# Fitting an antibody to a glycogen branching enzyme

The target is a 95-residue portion of the 1,4-alpha-glucan (glycogen) branching enzyme of Enterobacteriaceae. The site spans strands and loops rich in lysine and arginine.

Target sequence: MSNRIDKDVINALIAGHFADPFSVLGMHYTDAGLEVRALLPDATDVWVIEPKTGRKVGKLECLDSRGFFSGVLPRRKNPFRYQLAVTWHGQQNLN

Starting antibody Fv: VH: QVHLVQSGAEVKKPGASVKVSCKASGYISTGYEIHWVRQAPGQRLEWMGWIDRDNGVTRYSQKFQDRVTITRDTSASTAYMELSSLRSEDTAVYYCALLFWLDNGGIIIIWGQGTMVTVSS VL: DIVMTQSPDSLAVSLGERATINCKSSQNLDDPDSPDIPLAWYQQKPGQPPKLLFYWVSNRASGVPDRFSGSGSGTDFTLTISSLQAEDVAVYYCHQDLGAPGTFGGGTKVEIK

Folding the sequences together gives this model.
């Protein structure tokens, strides 16, 4: 489990009880670098995509089986517009 | 260890199309891109386009976008490049290259052997 | 497209001597969003596909001898072979992947003098 995100915060997000979900979800600059976090129940694989090129720029790891994903993008310094390529349990879909 | 094997040499007339295949053997657990690059005799390398193996997203060089189509068959571990409306200037060796990034940020590029395409009247 | 200009076109160097290959881009390759400058060097011997030597300017690819080094920033980049060996006879290309499309330089042929 990543020590960067408090487990109690993850529990509150999943339960829908966290007052400011976007302080955790989305793209954030951290000590480890530029990080993307997402809540995607039933997703199995999640990639961050650069829209103008279509290239994968990082993979999110599942930190909680209820669908909390997070990953650091080691080759990016600054926030940018991004998309997620998501594979759902038993399916392959782009969102 | 991954190998790329391309289809054999082709001789075509102007106006025809050519479809070159690139088969990957071996296993890569991470996502990767398949790039197509050509080299006319005595000329520099020229990037044509790429395809994401997993989701099929493509991107083409502006020079070729009206004539090139890149596809893949994930069950056969094979990518294809089709170039239409051939002219003598398209005479070149066509390479496929498999590109992926390691978790540590390093880059791996694996090249196919090249496919000579000759366009002559 | 970003134009990559190499100099010289051809270079003859005695065994054991230094070979220096220059590459200049038509625009700054520094990426404000990445710590990595997307500039690579390739070696190509006759009848063979290219072989990657360096990526991100100075990051050595696996199996590349220590006598090779890459440097530069902005628009000016250099590949150096500190002590030329017979097996280093090849054409060398720089390549940028900042823009779409990525583009190659015109090549520098290195020969034994």
């Amino acid at each position: 489990m990543s020590n960067r995100i408090d487990k109690d915060v993850i529990n509150a997000l999943i339960a829908g009880h966290f007052a400011d979900p976007f302080s955790v979800l989305g793209m954030h600059y951290t000590d480890a670098g530029l990080e993307v976090r997402a809540l995607l129940p039933d997703a199995t694989d999640v990639w961050v995509i650069e829209p103008k090129t279509g290239r994968k720029v990082g993979k999110l790891e599942c930190l909680d089986s209820r669908g909390f994903f997070s990953g650091v993008l080691p080759r990016r310094k600054n926030p940018f517009r991004y998309q997620l390529a998501v594979t759902w349990h038993g399916q392959q879909n782009l969102n | 260890q991954v190998h790329l094997v391309q289809s054999g040499a082709e001789v075509k007339k102007p106006g025809a199309s050519v479809k070159v295949s690139c088969k990957a053997s071996g296993y890569i657990s991470t996502g990767y891109e398949i790039h197509w690059v050509r080299q006319a005799p005595g000329q520099r390398l020229e990037w044509m386009g790429w395809i994401d193996r997993d989701n099929g997203v493509t991107r083409y060089s502006q020079k070729f976008q009206d004539r090139v189509t890149i596809t893949r068959d994930t069950s056969a571990s094979t990518a294809y490049m089709e170039l239409s409306s051939l002219r003598s200037e398209d005479t070149a060796v066509y390479y496929c290259a498999l590109l992926f990034w390691l978790d540590n940020g390093g880059i791996i590029i694996i090249w196919g052997q090249g496919t000579m395409v000759t366009v002559s009247s | 497209d970003i134009v990559m200009t190499q100099s010289p076109d051809s270079l003859a160097v005695s065994l054991g001597e230094r070979a220096t290959i220059n590459c200049k881009s038509s625009q700054n390759l520094d990426d404000p969003d990445s710590p990595d400058i997307p500039l690579a060097w390739y070696q190509q011997k006759p009848g063979q596909p290219p072989k990657l030597l360096f990526y991100w300017v100075s990051n050595r690819a696996s199996g590349v001898p220590d006598r090779f080094s890459g440097s530069g920033s902005g628009t000016d980049f250099t590949l150096t072979i500190s002590s030329l060996q017979a097996e280093d006879v090849a054409v060398y290309y720089c390549h940028q992947d900042l823009g779409a499309p990525g583009t190659f330089g015109g090549g520098t042929k290195v020969e034994i003098k």

Structures and binding effects here are model predictions, so experiments might show something different. Heavy- and light-chain residues carry the prefixes H: and L:, target residues carry none, and numbering is sequential along each chain.

At the start, H:Glu33 and L:Asp97 form salt bridges with Arg55, while H:Asp52 and H:Asp54 pair with Lys56. H:Trp101 and L:Trp56 rest against Arg75, and CDR-L1 runs along Arg75 to Asn78. Each step is compared with the parent sequence, meaning the best design so far.

## 1. CDR-L1 and CDR-L2

Do L:Ser34 to Leu, L:Asp36 to Gly and L:Asn59 to Asp compromise recognition of the target? Yes, predicted recognition suffers, and the parent sequence stays.

Only L:Ser34 had steady contacts, hydrogen bonding with Arg75 and Lys77. The variant has no reliable pose, and none of the three mutations can be singled out.

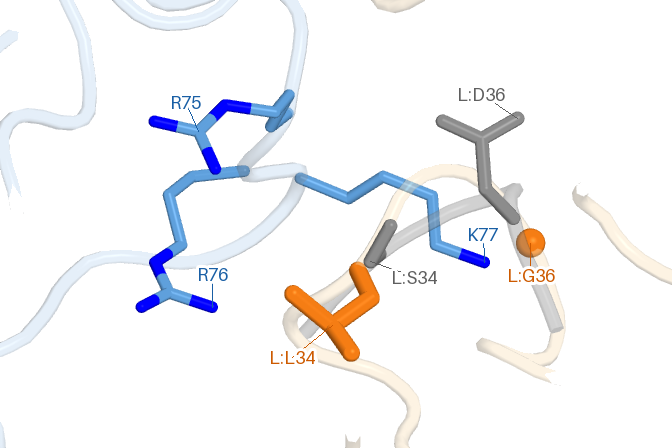
L:Ser34 to Leu and L:Asp36 to Gly near Arg75, Arg76 and Lys77, with old side chains gray, new ones orange and target residues blue. Throughout, dashed lines are the polar contacts of just the one model drawn; only those that persist from model to model count as bonds in the text.

## 2. Position 97 in CDR-L3

Is the L:Asp97 to Tyr variant a stronger binder? No, it is predicted to be weaker and is dropped.

The aspartate formed a salt bridge with Arg55, which neutral, bulky tyrosine cannot reproduce. No convincing pose emerges, suggesting that this charge pair helps hold the antibody in place.

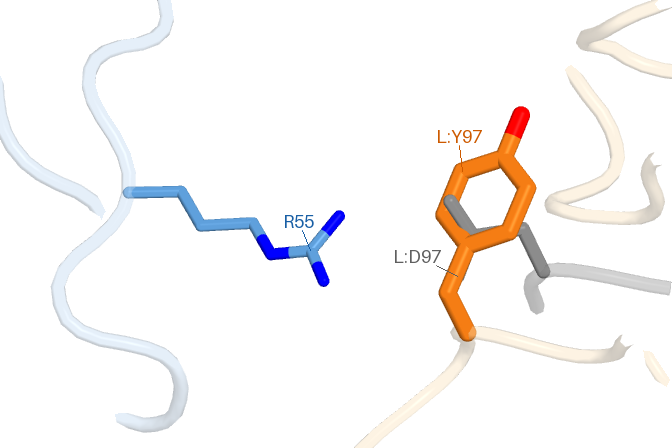
L:Asp97 to Tyr beside Arg55.

## 3. CDR-H3 and CDR-L1

How does a design with H:Leu99 to Tyr, H:Trp101 to Met, L:Ser34 to Leu and L:Pro35 to Asp compare with the parent sequence? It probably outperforms it, and all four carry forward.

The pose shifts. H:Met101 lies against Val57 and Pro74, a nonpolar patch suited to its flexible side chain, whereas tryptophan lay against Arg75. H:Tyr99 newly grazes Arg55. L:Leu34 gives up serine's hydrogen bond to Arg75 but packs against Arg76 and keeps the backbone bond to Lys77.

L:Asp35 retains proline's contact with Lys77 and adds packing and a backbone hydrogen bond with Arg75. Unlike proline, it has a backbone NH to offer. Credit belongs to the group.

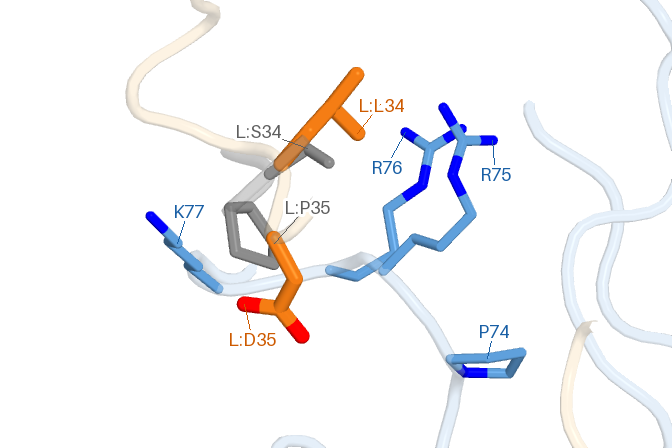
L:Pro35 to Asp and L:Ser34 to Leu along Pro74, Arg75, Arg76 and Lys77.

## 4. Positions 103 and 104 in CDR-H3

With H:Asp103 to Ser and H:Asn104 to Asp, is it true that the antibody binds less well? No, it is predicted to bind better, and both are kept.

H:Asp103 sat close to the similarly charged Glu61. Serine merely brushes Pro74, as H:104 does before and after. Moving the acid along the loop may relieve repulsion, though neither mutation is tested alone.

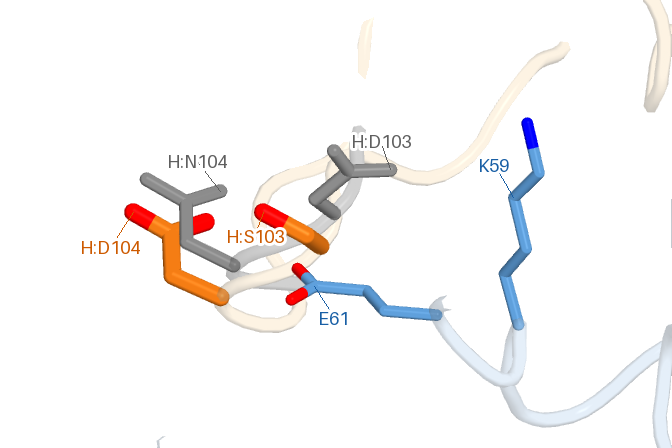
H:Asp103 to Ser and H:Asn104 to Asp with Lys59 and Glu61.

## 5. Position 101 in CDR-H3

Does H:Met101 to Ala gain or lose affinity? It loses a great deal of predicted affinity, so methionine stays.

Methionine covered Val57 and Pro74, and the alanine variant has no dependable pose. A lone methyl group is probably too short to fill that space.

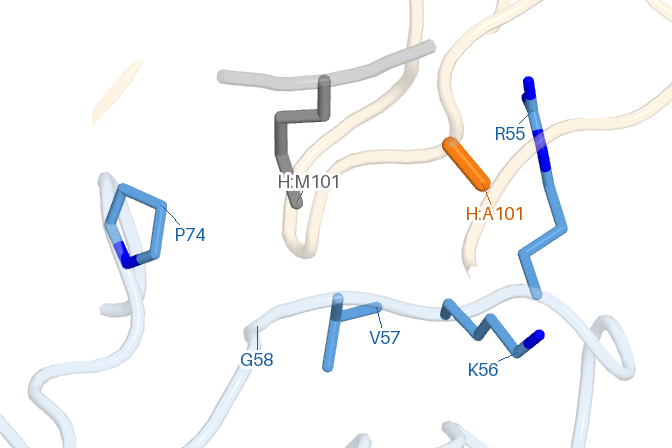
H:Met101 to Ala, laid onto the earlier pose, near Val57 and Pro74.

## 6. Positions 104 and 105 in CDR-H3

What happens to binding with H:Asp104 to Glu and H:Gly105 to Arg? It probably deteriorates sharply, and the pair is discarded.

Both original residues only skimmed the target. The longer glutamate now packs on Leu73 and Arg75, hydrogen bonds to the backbone of Arg75 and Arg76, and forms a salt bridge with Arg76. H:His35 also reaches Arg55. However, H:Arg105 finds no stable partner, and L:Trp56 loses Arg75.

That loss, or positive charge near a basic surface, may outweigh the gains. More contacts need not mean a better design.

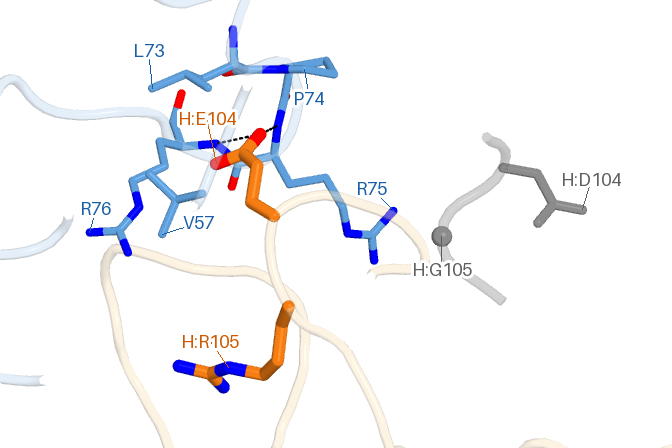
H:Asp104 to Glu and H:Gly105 to Arg near Leu73, Arg75 and Arg76, with the old binder laid onto the new pose.

## 7. CDR-H1, CDR-H3 and CDR-L2

Is recognition compromised by H:Thr30 to Ser, H:Tyr99 to Trp, H:Ser103 to Tyr and L:Asn59 to Arg? Yes, in the prediction it is, and none is kept.

H:Ser30 loses faint contacts with Asp45 and Trp47, and H:Trp99 only grazes Arg55, where tyrosine had settled against it. H:Tyr103 gains packing on Lys59. L:Arg59 puts a positive charge beside Arg75, a plausible source of repulsion, though the blame may be shared.

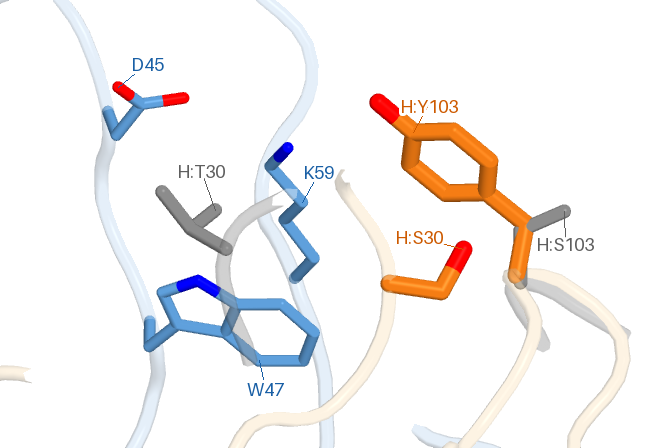
H:Ser103 to Tyr and H:Thr30 to Ser with Asp45, Trp47 and Lys59.

## 8. CDR-H3, CDR-L1 and CDR-L3

Do H:Gly105 to Tyr, L:Leu34 to Val, L:Asp36 to Glu and L:Asp97 to Ser make a stronger binder? No, the predicted binding is much weaker, and the parent sequence stands.

No trustworthy pose remains. In the parent sequence, H:Gly105 skims Pro74 and Arg75, L:Leu34 packs against Arg76, and L:Asp36 pairs with Arg75. Serine cannot replace L:Asp97's salt bridge to Arg55, echoing step 2, but the other mutations may contribute.

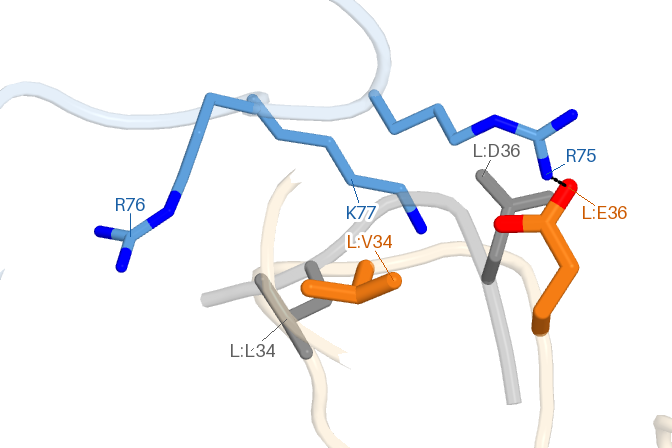
L:Leu34 to Val and L:Asp36 to Glu near Arg75, Arg76 and Lys77.

## 9. H:104, L:32 and L:35

How does the antibody fare with H:Asp104 to Tyr, L:Pro32 to Gly and L:Asp35 to Lys? It probably falls far short of the parent sequence, which is retained.

H:Tyr104 and L:Gly32 touch the target only lightly, like their predecessors. L:Lys35 keeps the backbone bond and packing with Arg75 while trading Lys77 for Arg76. These small differences explain little. The likelier cost is removing two acids and adding a base near a positive loop, perhaps with extra floppiness from glycine.

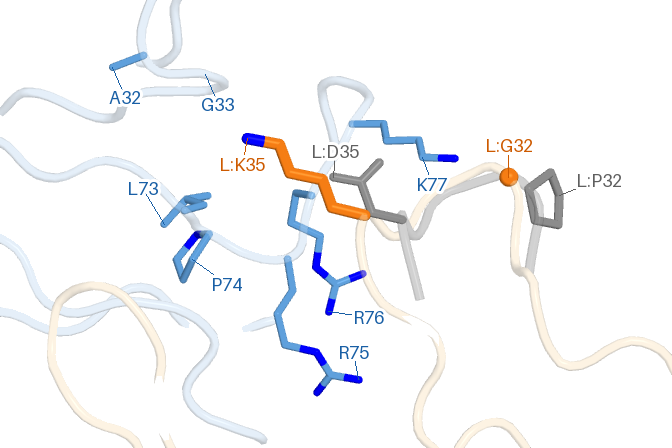
L:Asp35 to Lys and L:Pro32 to Gly near Arg75, Arg76 and Lys77.

## 10. H:101, L:34 and L:35

Is it true that H:Met101 to Asp, L:Leu34 to Pro and L:Asp35 to Ala weaken binding? Yes, predicted binding drops steeply, and all three are rejected.

The complex cannot be modelled with confidence. Aspartate is a poor chemical match for Val57 and Pro74, where methionine sat. Proline may disturb the backbone bond to Lys77, and alanine offers less to pack against Arg75 and Lys77. Any of these could matter.

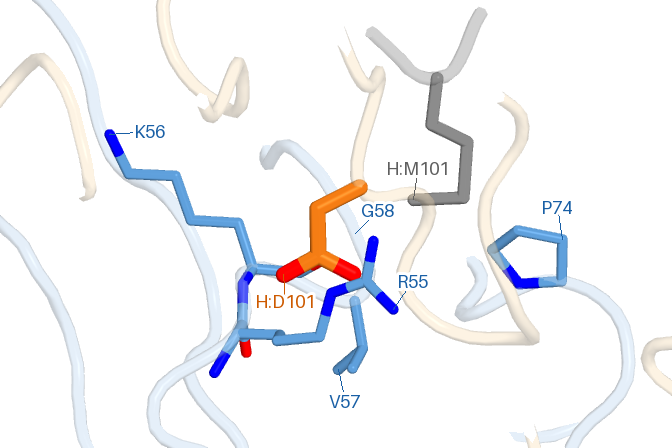
H:Met101 to Asp, laid onto the earlier pose, near Val57 and Pro74.

## 11. CDR-H1 and CDR-H2

Is affinity gained or lost with H:Gly31 to Ala, H:Glu33 to Ile and H:Asn55 to Arg? Much is lost in the prediction, so the parent sequence remains.

No clear pose is found. H:Gly31 lay lightly against Trp47 and Lys56, and H:Asn55 had no steady partner. Isoleucine removes H:Glu33's salt bridge with Arg55, the most obvious suspect, although it is not isolated.

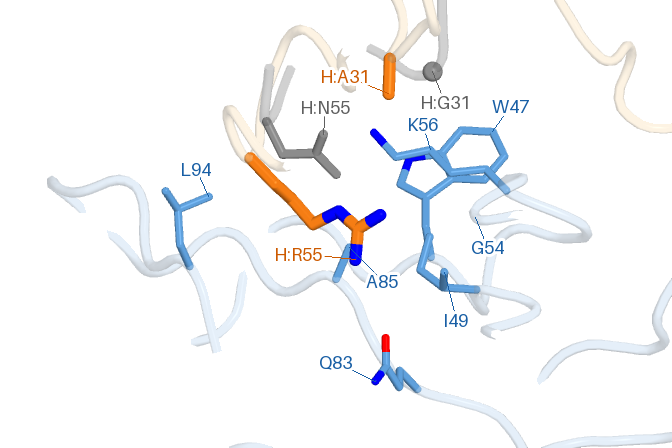
H:Asn55 to Arg and H:Gly31 to Ala near Trp47, Lys56 and Leu94.

## 12. CDR-H2 and CDR-H3

What becomes of binding with H:Asp54 to Arg, H:Asp104 to Leu and H:Gly105 to Phe? It probably deteriorates severely, and the mutations are set aside.

Arginine replaces Lys56's salt-bridge partner with a like charge, while two greasy side chains replace residues that only brushed the Pro74 region. Without a credible pose, repulsion and crowding both remain possible causes.

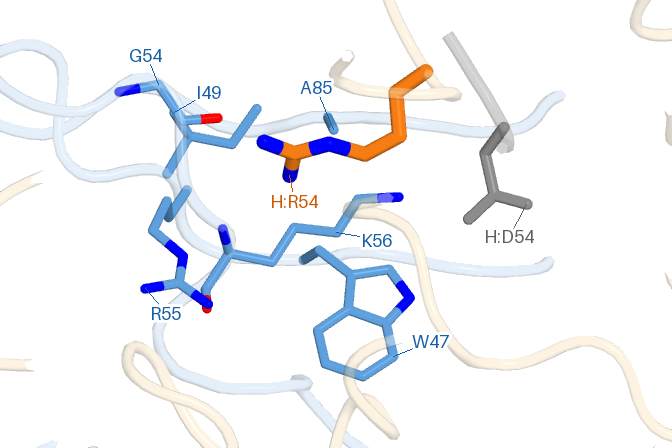
H:Asp54 to Arg, laid onto the earlier pose, near Trp47, Arg55 and Lys56.

## 13. Position 59 in CDR-L2

Does L:Asn59 to Asp compromise recognition? No, predicted recognition improves, and the aspartate carries forward.

Asparagine hardly touched Arg75, but the similarly sized aspartate forms a salt bridge with it, probably explaining the gain. Elsewhere, H:Thr30 engages Asp45, while H:Met101 loses packing on Val57 and L:Asp36 on Arg75. This mutation was part of the weaker variant in step 1, so a combination's result need not apply to each member.

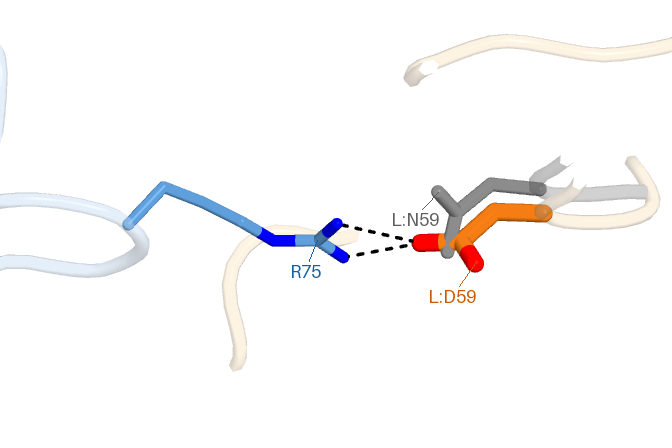
L:Asn59 to Asp beside Arg75.

## 14. CDR-H1, CDR-H3 and CDR-L1

Is a variant with H:Thr30 to Ser, H:Ser103 to Asp, H:Gly106 to Asn and L:Asp36 to Gly a stronger binder? No, it is expected to bind about as well, and the parent sequence stays.

H:Ser30 keeps a hydrogen bond to Trp47 but loses Asp45, and H:Phe100 leaves Trp47. L:Gly36 gives up a salt bridge to Arg75, while L:Asp35 gains a backbone bond there. H:106 remains out of contact. H:Asp103 only grazes Lys59 and Pro74, so an acid here is not always costly.

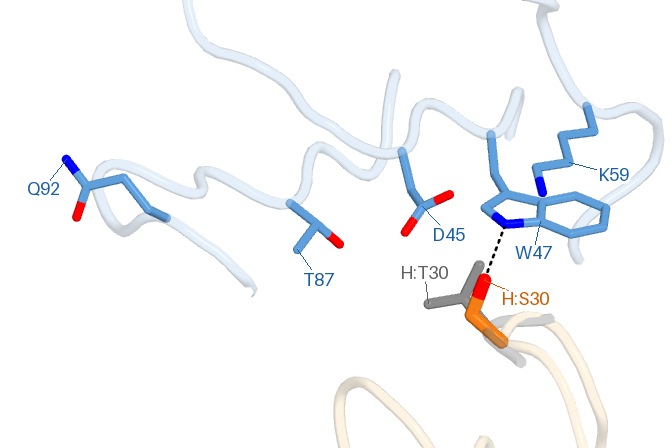
H:Thr30 to Ser near Asp45 and Trp47.

## 15. CDR-H1, CDR-H2 and CDR-L1

How do H:Ser29 to Leu, H:Val57 to Ile and L:Asp36 to Gly measure up against the parent sequence? The variant probably outperforms it, and all three are adopted.

H:Ile57, one carbon larger than valine, newly reaches the hydrophobic Leu94, while H:29 makes no steady contact either way. L:Gly36 again surrenders its salt bridge as L:Asp35 gains a backbone bond to Arg75. H:Met101 regains Val57, and H:Thr30 loses Asp45 and Trp47. The added nonpolar packing is a reasonable explanation, though no mutation is isolated.

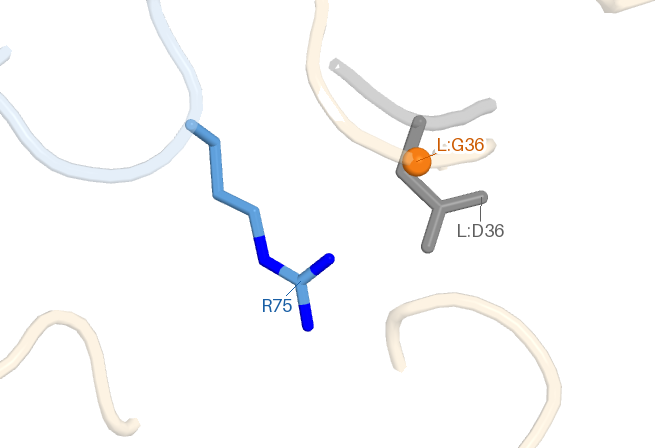
L:Asp36 to Gly beside Arg75.

## 16. H:31, H:55, H:59 and L:36

With H:Gly31 to Leu, H:Asn55 to Tyr, H:Arg59 to Tyr and L:Gly36 to Glu, is it true that the antibody binds less well? Yes, far less well in the prediction, and none is kept.

The pose becomes uncertain. The tyrosines replace residues that hydrogen bonded to Gln92 and the Thr53 backbone. Leucine and glutamate add bulk where glycines skimmed Trp47, Lys56 and Arg75. Lost bonds or crowding could be responsible.

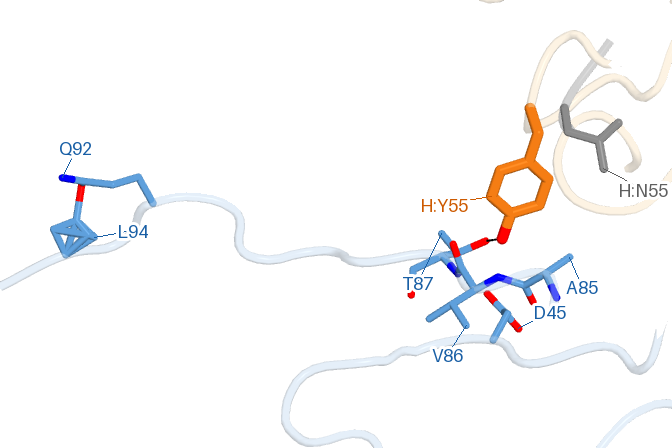
H:Asn55 to Tyr near Gln92 and Leu94.

## What the target asks of a binder

The best design comes from step 15 and includes the mutations from steps 3, 4 and 13. Its interface is confidently modelled, and its predicted binding is far better than at the start.

Final sequence: VH: QVHLVQSGAEVKKPGASVKVSCKASGYILTGYEIHWVRQAPGQRLEWMGWIDRDNGITRYSQKFQDRVTITRDTSASTAYMELSSLRSEDTAVYYCALYFMLSDGGIIIIWGQGTMVTVSS VL: DIVMTQSPDSLAVSLGERATINCKSSQNLDDPDLDGIPLAWYQQKPGQPPKLLFYWVSDRASGVPDRFSGSGSGTDFTLTISSLQAEDVAVYYCHQDLGAPGTFGGGTKVEIK

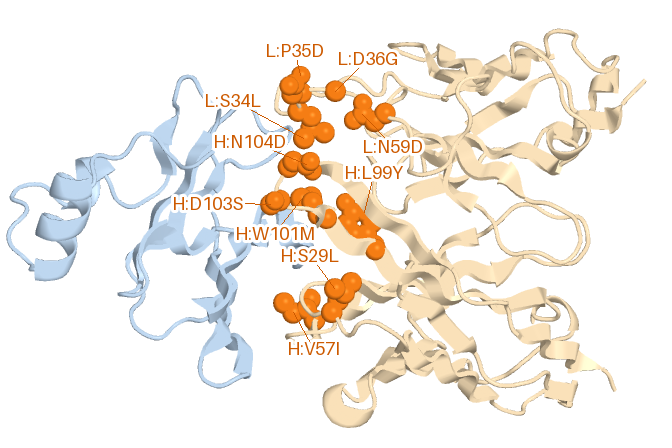
The final complex, with the target pale blue, the binder pale orange and side chains that differ from the start as orange spheres.

The predictions favor acids placed against specific basic residues: H:Glu33 and L:Asp97 at Arg55, H:Asp52 and H:Asp54 at Lys56, and L:Asp59 at Arg75. Single mutations directly support L:Asp97 and L:Asp59, whereas the acid at L:36 appears dispensable.

They also favor a sizeable nonpolar side chain at H:101, with methionine covering Val57 and Pro74. Further packing comes from H:Trp50 on Gly54 and Arg55, H:Ile57 on Leu94, H:Phe100 on Trp47, L:Leu34 on Arg76 and L:Trp56 on Arg75. L:Pro32, L:Asp33 and L:Asp35 hold the Arg75 to Asn78 loop through backbone hydrogen bonds, while H:Asn55 bonds to Gln92 and H:Arg59 to Thr53.

The predictions argue against shrinking H:Met101 or removing Arg55's acidic partners. On evidence from combined mutations only, they also discourage new positive charges near the basic residues and bulky replacements for H:Gly31 or H:Gly105.